# Minibinder edits against a DUF3558 domain-containing protein

The binder covers a stretch of β-strands and neighbouring loops on the target, a DUF3558 domain-containing protein from Pseudonocardiaceae. This surface includes a cluster of arginines, several nonpolar side chains, and loops bearing serine and asparagine.

Target sequence: MLAGVVIAVVAGCSPGETGGDPRPATSEARATSESAEPTESKPSRPKEIKLDGVQPCSTLTTAQQGELKIDEARDRELDVLNNGEPAPTCRFRANGATLFSYNVSLVVGEGIEYWEGGSNLDVDAKTVAGFAAYQYKLSGTSEGYCSYAVDVADKEQVIVQFLPIGEGFTQDQMCQNAAKGAESVLATLQTLK

Starting minibinder, 63 residues: MKKKKRKVIVTVRDAETGEIVKEKTVEVDADEDDEDVYAELLANYAGAPKDKPVTLTAIFLNN

Modelled complex:
């Protein structure tokens, strides 16, 4: 029992939720209500994109790289989940007036559900090109990075990290940049698959 | 052909107590700049796995 919680609050109620429909409510829940459904759900994928065979540095076209001010792409492996399983990754680097990178990692074997749950991360549900995604960043600070993990297939995700080099970006700017990078990557992936 | 590697000692600490919660030596390509490596370590070691608020330090060892 959760402790007094039960408070019962009630009773399985999360804050503010009323009237629990036993089924997942949703249906027409407009964008307005993520209220309190007993289970959170994410949108269905526009298509399934299996990541096998995708080269990470092909996930942004030359034109997209120019729009993002990227002038260097480097193929590598990165343990982006910190689970001992490095993923194919491209670092797209901007070496111009401001320094930053986008890392694009192609993760198989672990879906975006990995990011659910308590942590020192702020995780927010988002949509990228119609795909469900989680935006994640460190809690309680505005430094470091912002990332998007995009739900492309069962137990697969594409992770796009915006990594400033040095200072010069606010947290909102980092997350706006990460979102723009993720949209661009998904646009390209849909042409490759 | 293997690239030359450089070792980095990564220490993750509880932000409130200073207690070490994770420490690991990792290898990175020797031609990577310290700031690039630090940004990636911050993104990938400090925030995953999902622990309490932490700080991260990195000590780059000479080749």
């Amino acid at each position: 029992m959760l402790a007094g919680v039960v408070i019962a609050v009630v009773a399985g109620c999360s804050p503010g939720e009323t009237g629990g429909d036993p089924r997942p409510a949703t249906s027409e829940a407009r964008a307005t209500s993520e209220s309190a459904e007993p289970t959170e759900s994410k949108p269905s994928r526009p298509k399934e994109i299996k990541l096998d065979g995708v080269q990470p540095c092909s996930t942004l076209t030359t034109a997209q790289q120019g729009e993002l001010k990227i002038d260097e792409a480097r193929d590598r492996e990165l343990d982006v989940l910190n689970n001992g399983e490095p993923a194919p990754t491209c670092r797209f680097r901007a070496n111009g007036a401001t320094l930053f990178s986008y890392n694009v990692s192609l993760v198989v074997g672990e879906g975006i559900e990995y990011w659910e749950g308590g942590s020192n991360l702020d995780v927010d549900a988002k949509t990228v090109a119609g795909f469900a995604a989680y935006q994640y960043k460190l809690s309680g600070t505005s430094e470091g990075y912002c990332s998007y993990a995009v739900d492309v297939a069962d137990k697969e995700q594409v992770i796009v990290q915006f990594l400033p080099i040095g200072e010069g970006f606010t947290q909102d700017q980092m997350c706006q940049n990460a979102a723009k990078g993720a949209e661009s990557v998904l646009a390209t992936l849909q042409t490759l698959k | 052909m293997k690239k030359k590697k450089r070792k980095v000692i990564v220490t993750v600490r509880d932000a409130e107590t200073g207690e070490i919660v994770k420490e690991k030596t990792v290898e990175v390509d020797a031609d990577e700049d310290d700031e690039d490596v630090y940004a990636e370590l911050l993104a990938n070691y400090a925030g995953a796995p999902k622990d309490k608020p932490v700080t991260l330090t990195a000590i780059f060892l000479n080749n």

All structures and binding outcomes here are computed, not measured. Each mutant is made from and compared with the parent sequence, meaning the best design so far. Residues belong to the binder unless marked as the target's.

## 1. L42M+P49L

L42, in the binder's helix, rests on target L138 and G144, while loop residue P49 grazes target N120. Predicted outcome: binding on par with the parent sequence. M42 keeps only target L138, and L49 forms a backbone hydrogen bond with target N120, so small losses and gains may cancel.

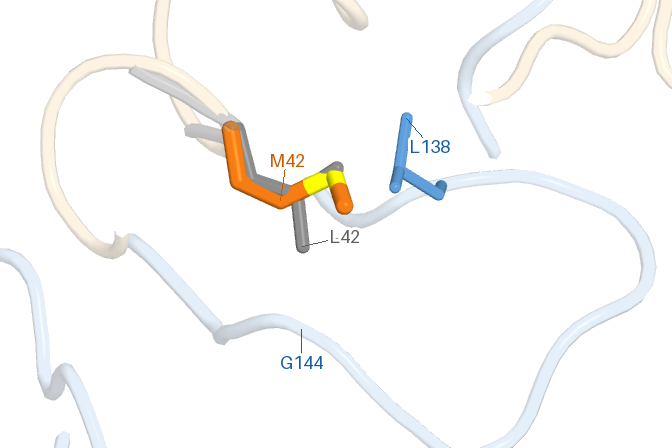
L42M beside target L138 and G144, with the old side chain gray, the new one orange and target residues blue. Here and below, any dashes link polar atoms that lie close in one sampled model; only those that persist from model to model count as bonds in the text.

## 2. A46G

Helix residue A46 touches target L138 and has a backbone hydrogen bond with target N120. With A46G, the binder is predicted to bind just like the parent sequence. Glycine keeps the hydrogen bond, suggesting that the methyl group adds little.

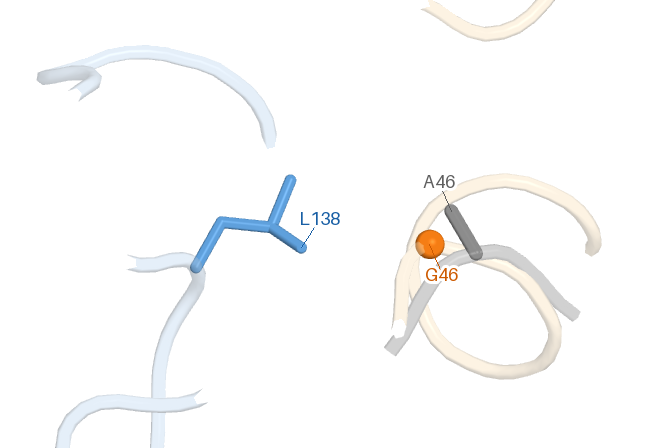
A46G beside target L138.

## 3. D31N+E32A

In the loop before the helix, D31 forms a salt bridge with target R74, and E32 with target R74, R76 and R91. In this mutant, the binder's predicted hold is weaker. No reliable pose emerges. Losing negative charge beside the arginines is a likely cause, though neither edit is isolated.

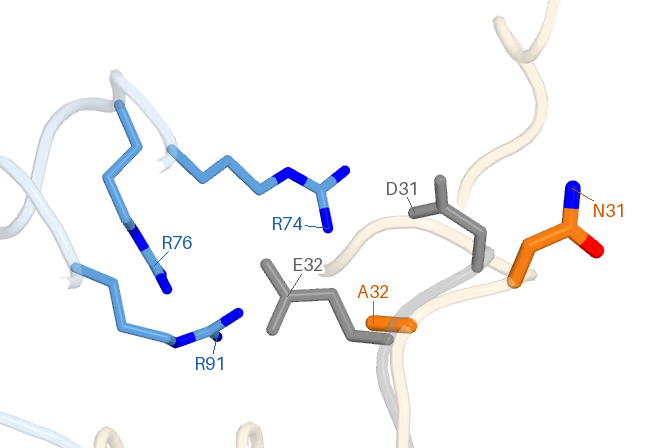
D31N+E32A laid onto the parent pose, with target R74, R76 and R91.

## 4. E32V+D51Y

E32 pairs with the target's arginines, while D51, in the loop after the helix, brushes target S119 and N120. For this mutant, we'd expect weaker binding than the parent sequence's. Its placement is uncertain. Valine cannot form salt bridges, but D51Y may also contribute.

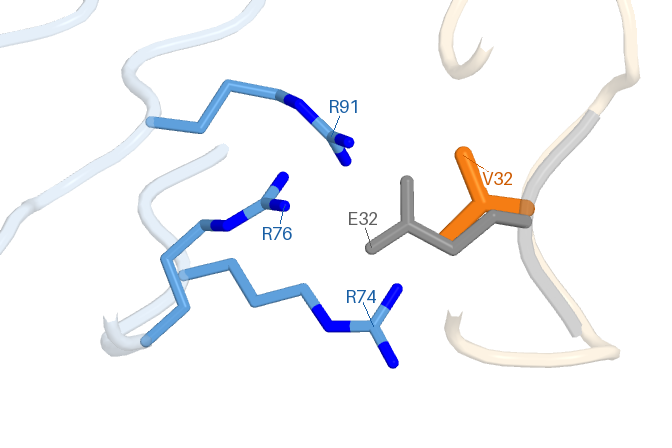
E32V laid onto the parent pose, with target R74, R76 and R91.

## 5. A43I

Helix residue A43 lies against target Y145. Predicted outcome: looser binding than the parent sequence. There is no dependable pose, but branched isoleucine plausibly crowds a space that suits alanine.

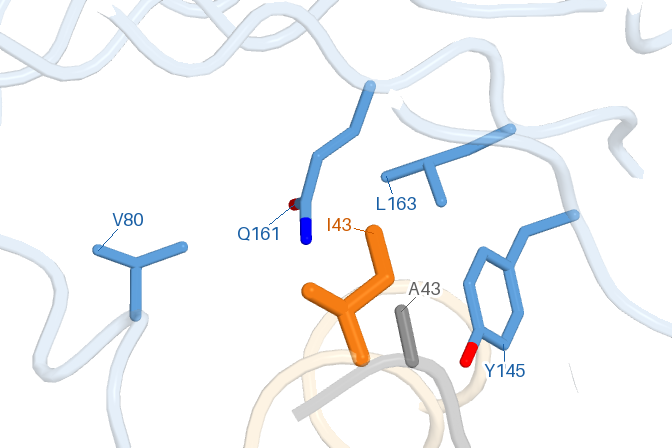
A43I laid onto the parent pose, with target V80, Y145, Q161 and L163.

## 6. E40G

From the helix, E40 forms salt bridges with target R76 and R91 and a hydrogen bond with target N103. With E40G, the binder is predicted to bind much like the parent sequence. G40 only skims target L163, and E32 loses its bridge to target R74. The contacts do not explain this tolerance.

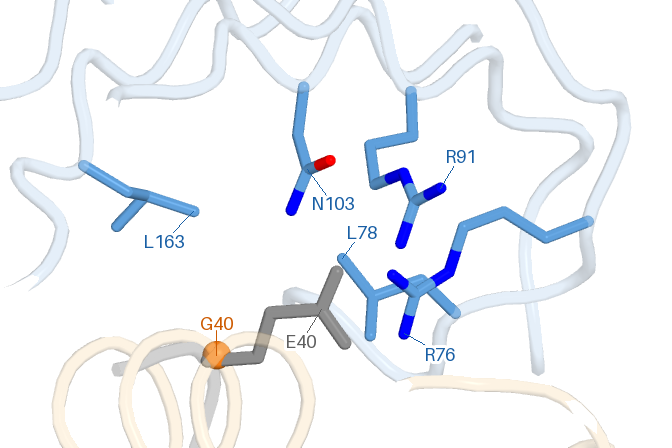
E40G among target R76, R91, N103 and L163.

## 7. E40M+V54A

E40 engages target R76, R91 and N103, while strand residue V54 just reaches target N120. In this mutant, the modelled hold on the target is weaker. No clear pose results. Since glycine is tolerated at 40, lost charge alone seems insufficient; methionine's bulk or an effect of V54A on the fold may matter.

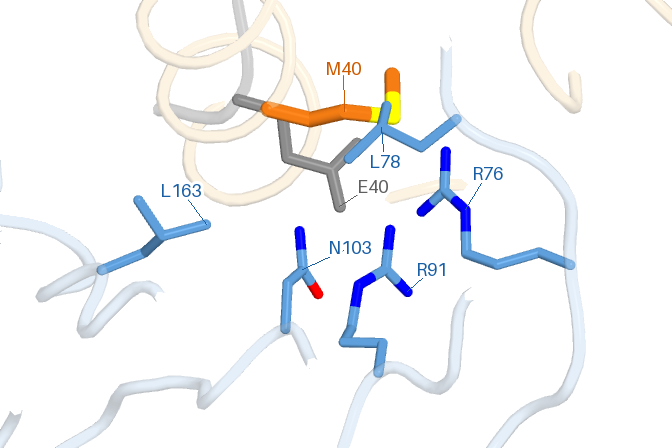
E40M laid onto the parent pose, with target R76, L78, R91 and N103.

## 8. E32Y

E32 bridges to target R74, R76 and R91. For E32Y, we'd expect weaker binding than the parent sequence's. The binder cannot be placed with confidence. This lone edit implicates position 32, where the arginines probably prefer a carboxylate to a bulky neutral ring.

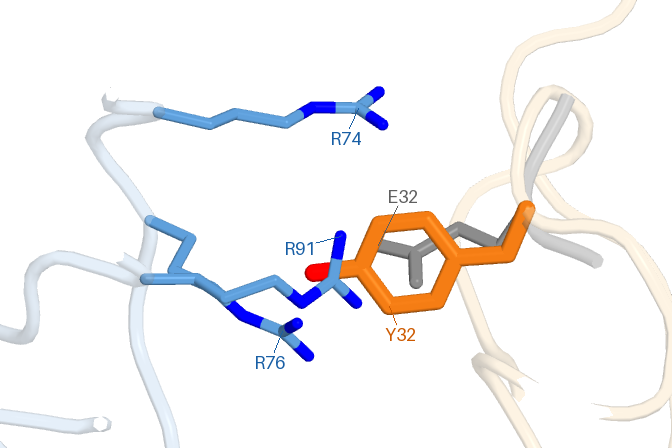
E32Y laid onto the parent pose, with target R74, R76 and R91.

## 9. E32K+P49F

E32 faces the target's arginine cluster, and P49 lightly touches target N120. Predicted outcome: looser binding than the parent sequence. The pose is unresolved. The arginines likely repel lysine, and the effect of P49F cannot be separated.

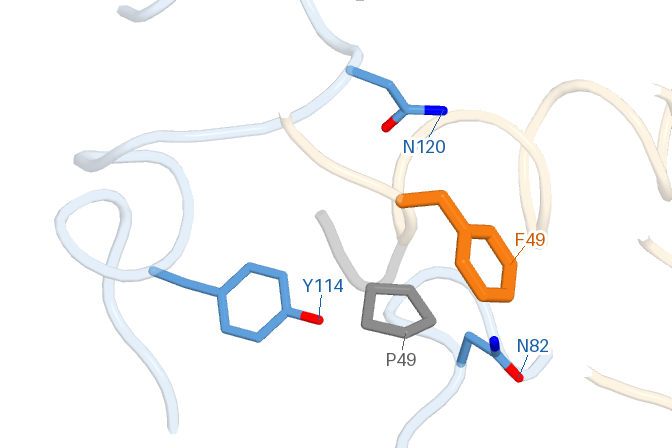
P49F laid onto the parent pose, with target N82, Y114 and N120.

## 10. A48R

Loop residue A48 has no lasting contact with the target. With A48R, the binder is expected to bind about as well as the parent sequence. R48 merely brushes target S119 and N120, apparently finding room but no useful partner.

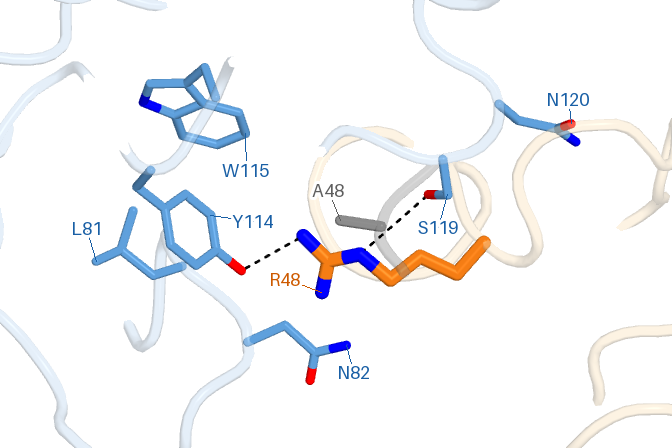
A48R near target N82, S119 and N120, with the old binder laid onto the new pose.

## 11. A39E

Helix residue A39 grazes target L163, P164 and I165. In the A39E mutant, the predicted hold is weaker. No trustworthy pose emerges, but a larger, charged side chain probably fits this nonpolar patch poorly.

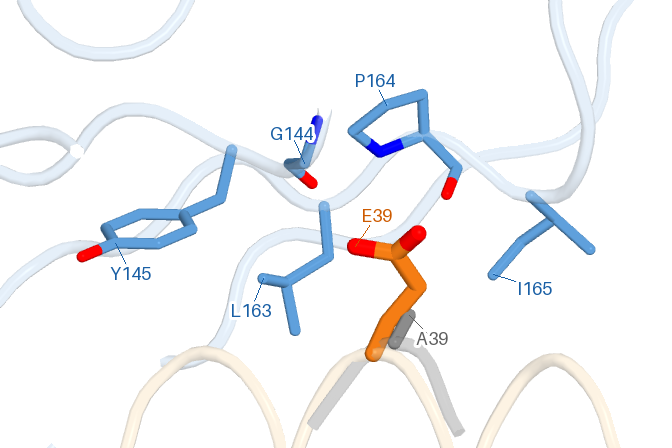
A39E laid onto the parent pose, with target L163, P164 and I165.

## 12. L42Y+K50W

L42 rests on target L138 and G144, and loop residue K50 on target S119 and L121. For this mutant, we'd expect stronger binding, and it becomes the parent sequence.

Y42 keeps leucine's partners. W50 lies against target N120 and forms backbone-to-backbone hydrogen bonds with target S119 and N120. K22 and A48 gain contact with target N82, and P49 with target Y114. The loop seems better seated, though neither edit can take sole credit.

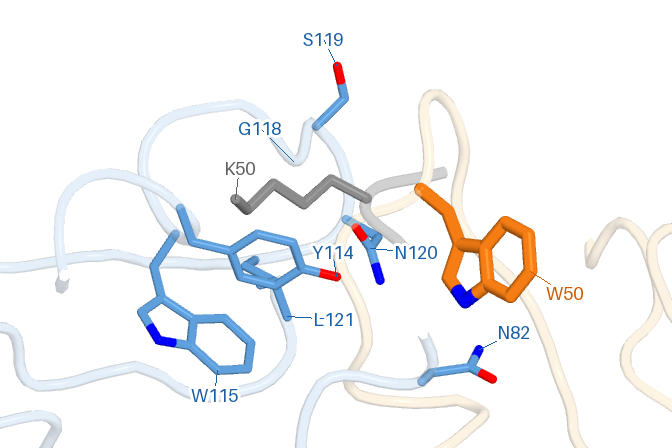
K50W among target Y114, S119, N120 and L121.

## 13. E32Q+D51F

E32 pairs with the target's arginines, and D51 skims target S119. Predicted outcome: looser binding than the parent sequence. Q32 only grazes target R76 and R91, as F51 does target G117 and S119. New salt bridges, D33 to target R93 and D36 to target R91, apparently fail to compensate. Glutamine resembles glutamate in shape, which points to lost charge, although D51F may share the blame.

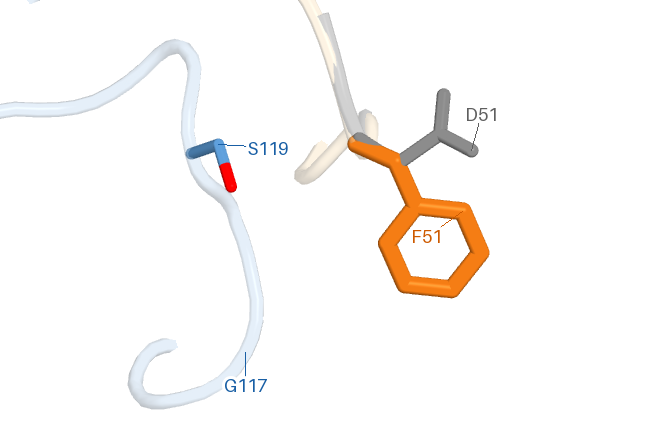
D51F beside target G117 and S119.

## 14. K24L+A48S

Strand residue K24 just reaches target D79. A48 now touches target N82 and has a backbone hydrogen bond with target N120. With K24L+A48S, the binder is predicted to bind more tightly, and both edits join the parent sequence.

S48 keeps alanine's contacts and adds a hydrogen bond to target N82. D51 gains a backbone hydrogen bond with target S119, while E32 loses its bridge to target R74. L24 has no steady partner, so serine's hydroxyl is a plausible but unproven cause.

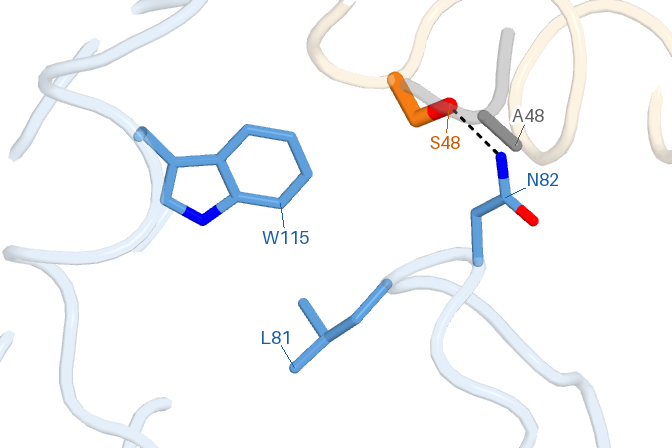
A48S beside target L81, N82 and W115.

## 15. P49G

P49 now nestles against target Y114, W115 and L121. In the P49G mutant, the predicted hold is far weaker. G49 only brushes target N120 and L121, and the pose shifts, breaking the hydrogen bond from S48 to target N82. Proline probably supplies both nonpolar packing and loop stiffness, which glycine lacks.

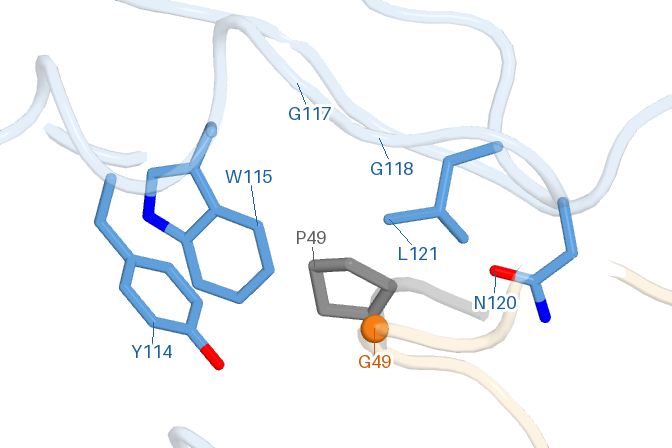
P49G among target Y114, W115, N120 and L121.

## 16. Y42L+S48A

Y42 covers target L138 and G144, and S48 hydrogen-bonds to target N82. For this mutant, we'd expect weaker binding than the parent sequence's. L42 loses target G144, A48 loses that hydrogen bond, and the pose shifts at the cost of backbone hydrogen bonds with target Y145 and S119. The ring at 42, the hydroxyl at 48, or both appear useful.

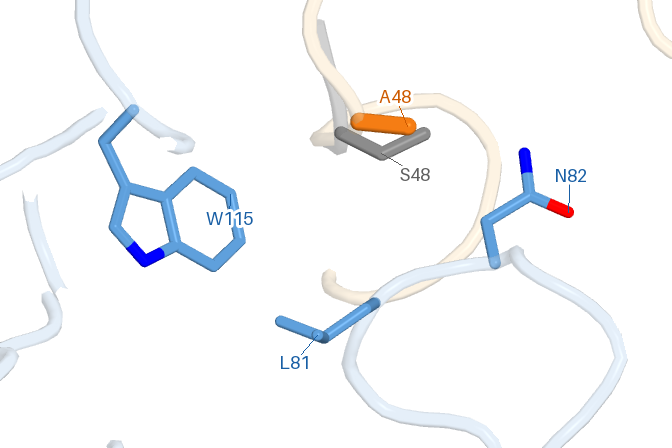
S48A beside target L81, N82 and W115.

## 17. E40K+D51E

E40 bridges to target R76 and R91 and contacts target L78 and N103. D51 touches target P22 and has a backbone hydrogen bond with target S119. Predicted outcome: far looser binding than the parent sequence. No convincing pose remains. Repulsion between lysine and the arginines seems likelier than harm from the conservative D51E, though neither is tested alone.

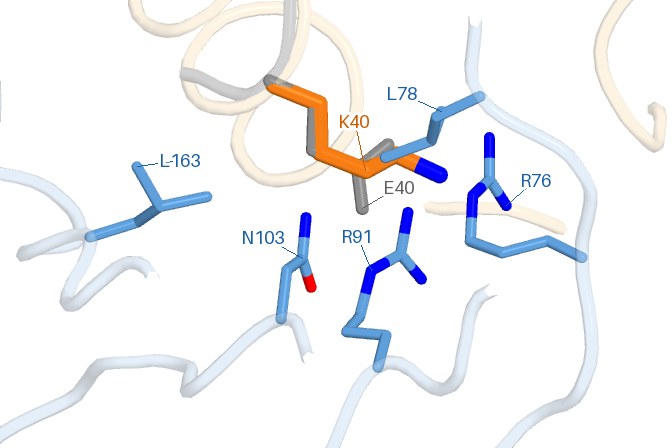
E40K laid onto the parent pose, with target R76, L78, R91 and N103.

## 18. D33R

Loop residue D33 makes only glancing contact with target R93. With D33R, the binder is predicted to bind more tightly, and the edit is kept. R33 forms a salt bridge with target E72 and lies against target R93 despite their like charges. E32 regains its bridge to target R74, and E35 gains one to target R93. These pairings probably outweigh the repulsion.

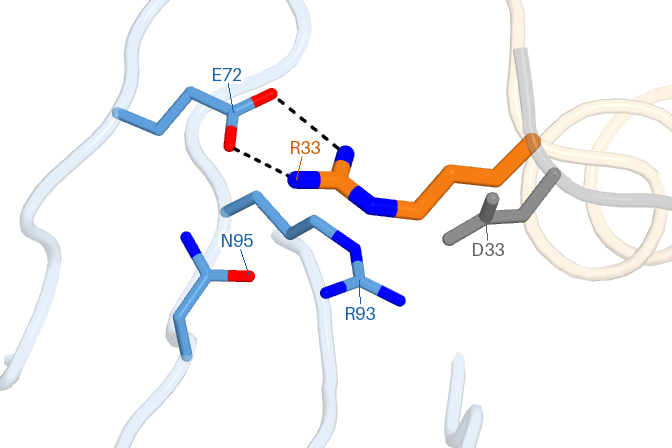
D33R beside target E72, R93 and N95.

## What the predictions favor

The best design carries K24L+D33R+L42Y+A48S+K50W. It is predicted to bind far better than the starting design, with a confidently modelled interface.

Final sequence: MKKKKRKVIVTVRDAETGEIVKELTVEVDADERDEDVYAELYANYAGSPWDKPVTLTAIFLNN

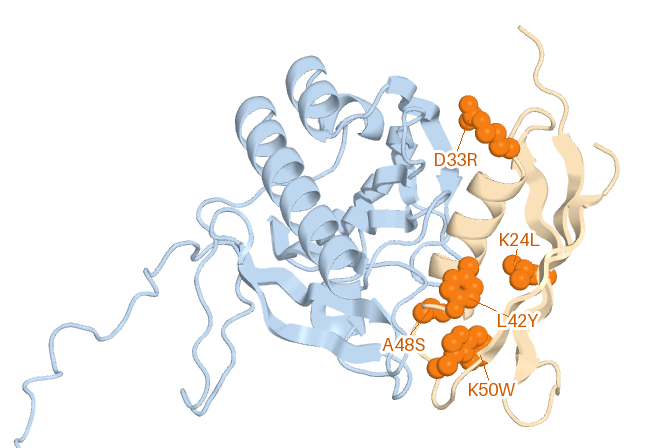
The final complex, with the target pale blue, the binder pale orange and side chains that differ from the start as orange spheres.

Opposite target R74, R76, R91 and R93, the predictions favor acidic side chains. E32 has the strongest support, and D29, D31, E35, D36 and E40 also form salt bridges. Position 33 is the exception, where arginine can reach target E72.

Along the helix, they favor small alanines at 39 and 43, against target L163 and Y145. The aromatic pair Y42 and W50 is favored together. In the loop after the helix, they favor nonpolar packing from P49 on target Y114, W115 and L121, and probably a small hydrogen-bonding residue at 48 for target N82.

The predictions argue against replacing E32, adding charge at 39 or bulk at 43, and putting glycine at 49. Position 40 can do without its acid, but methionine and especially lysine are suspect there.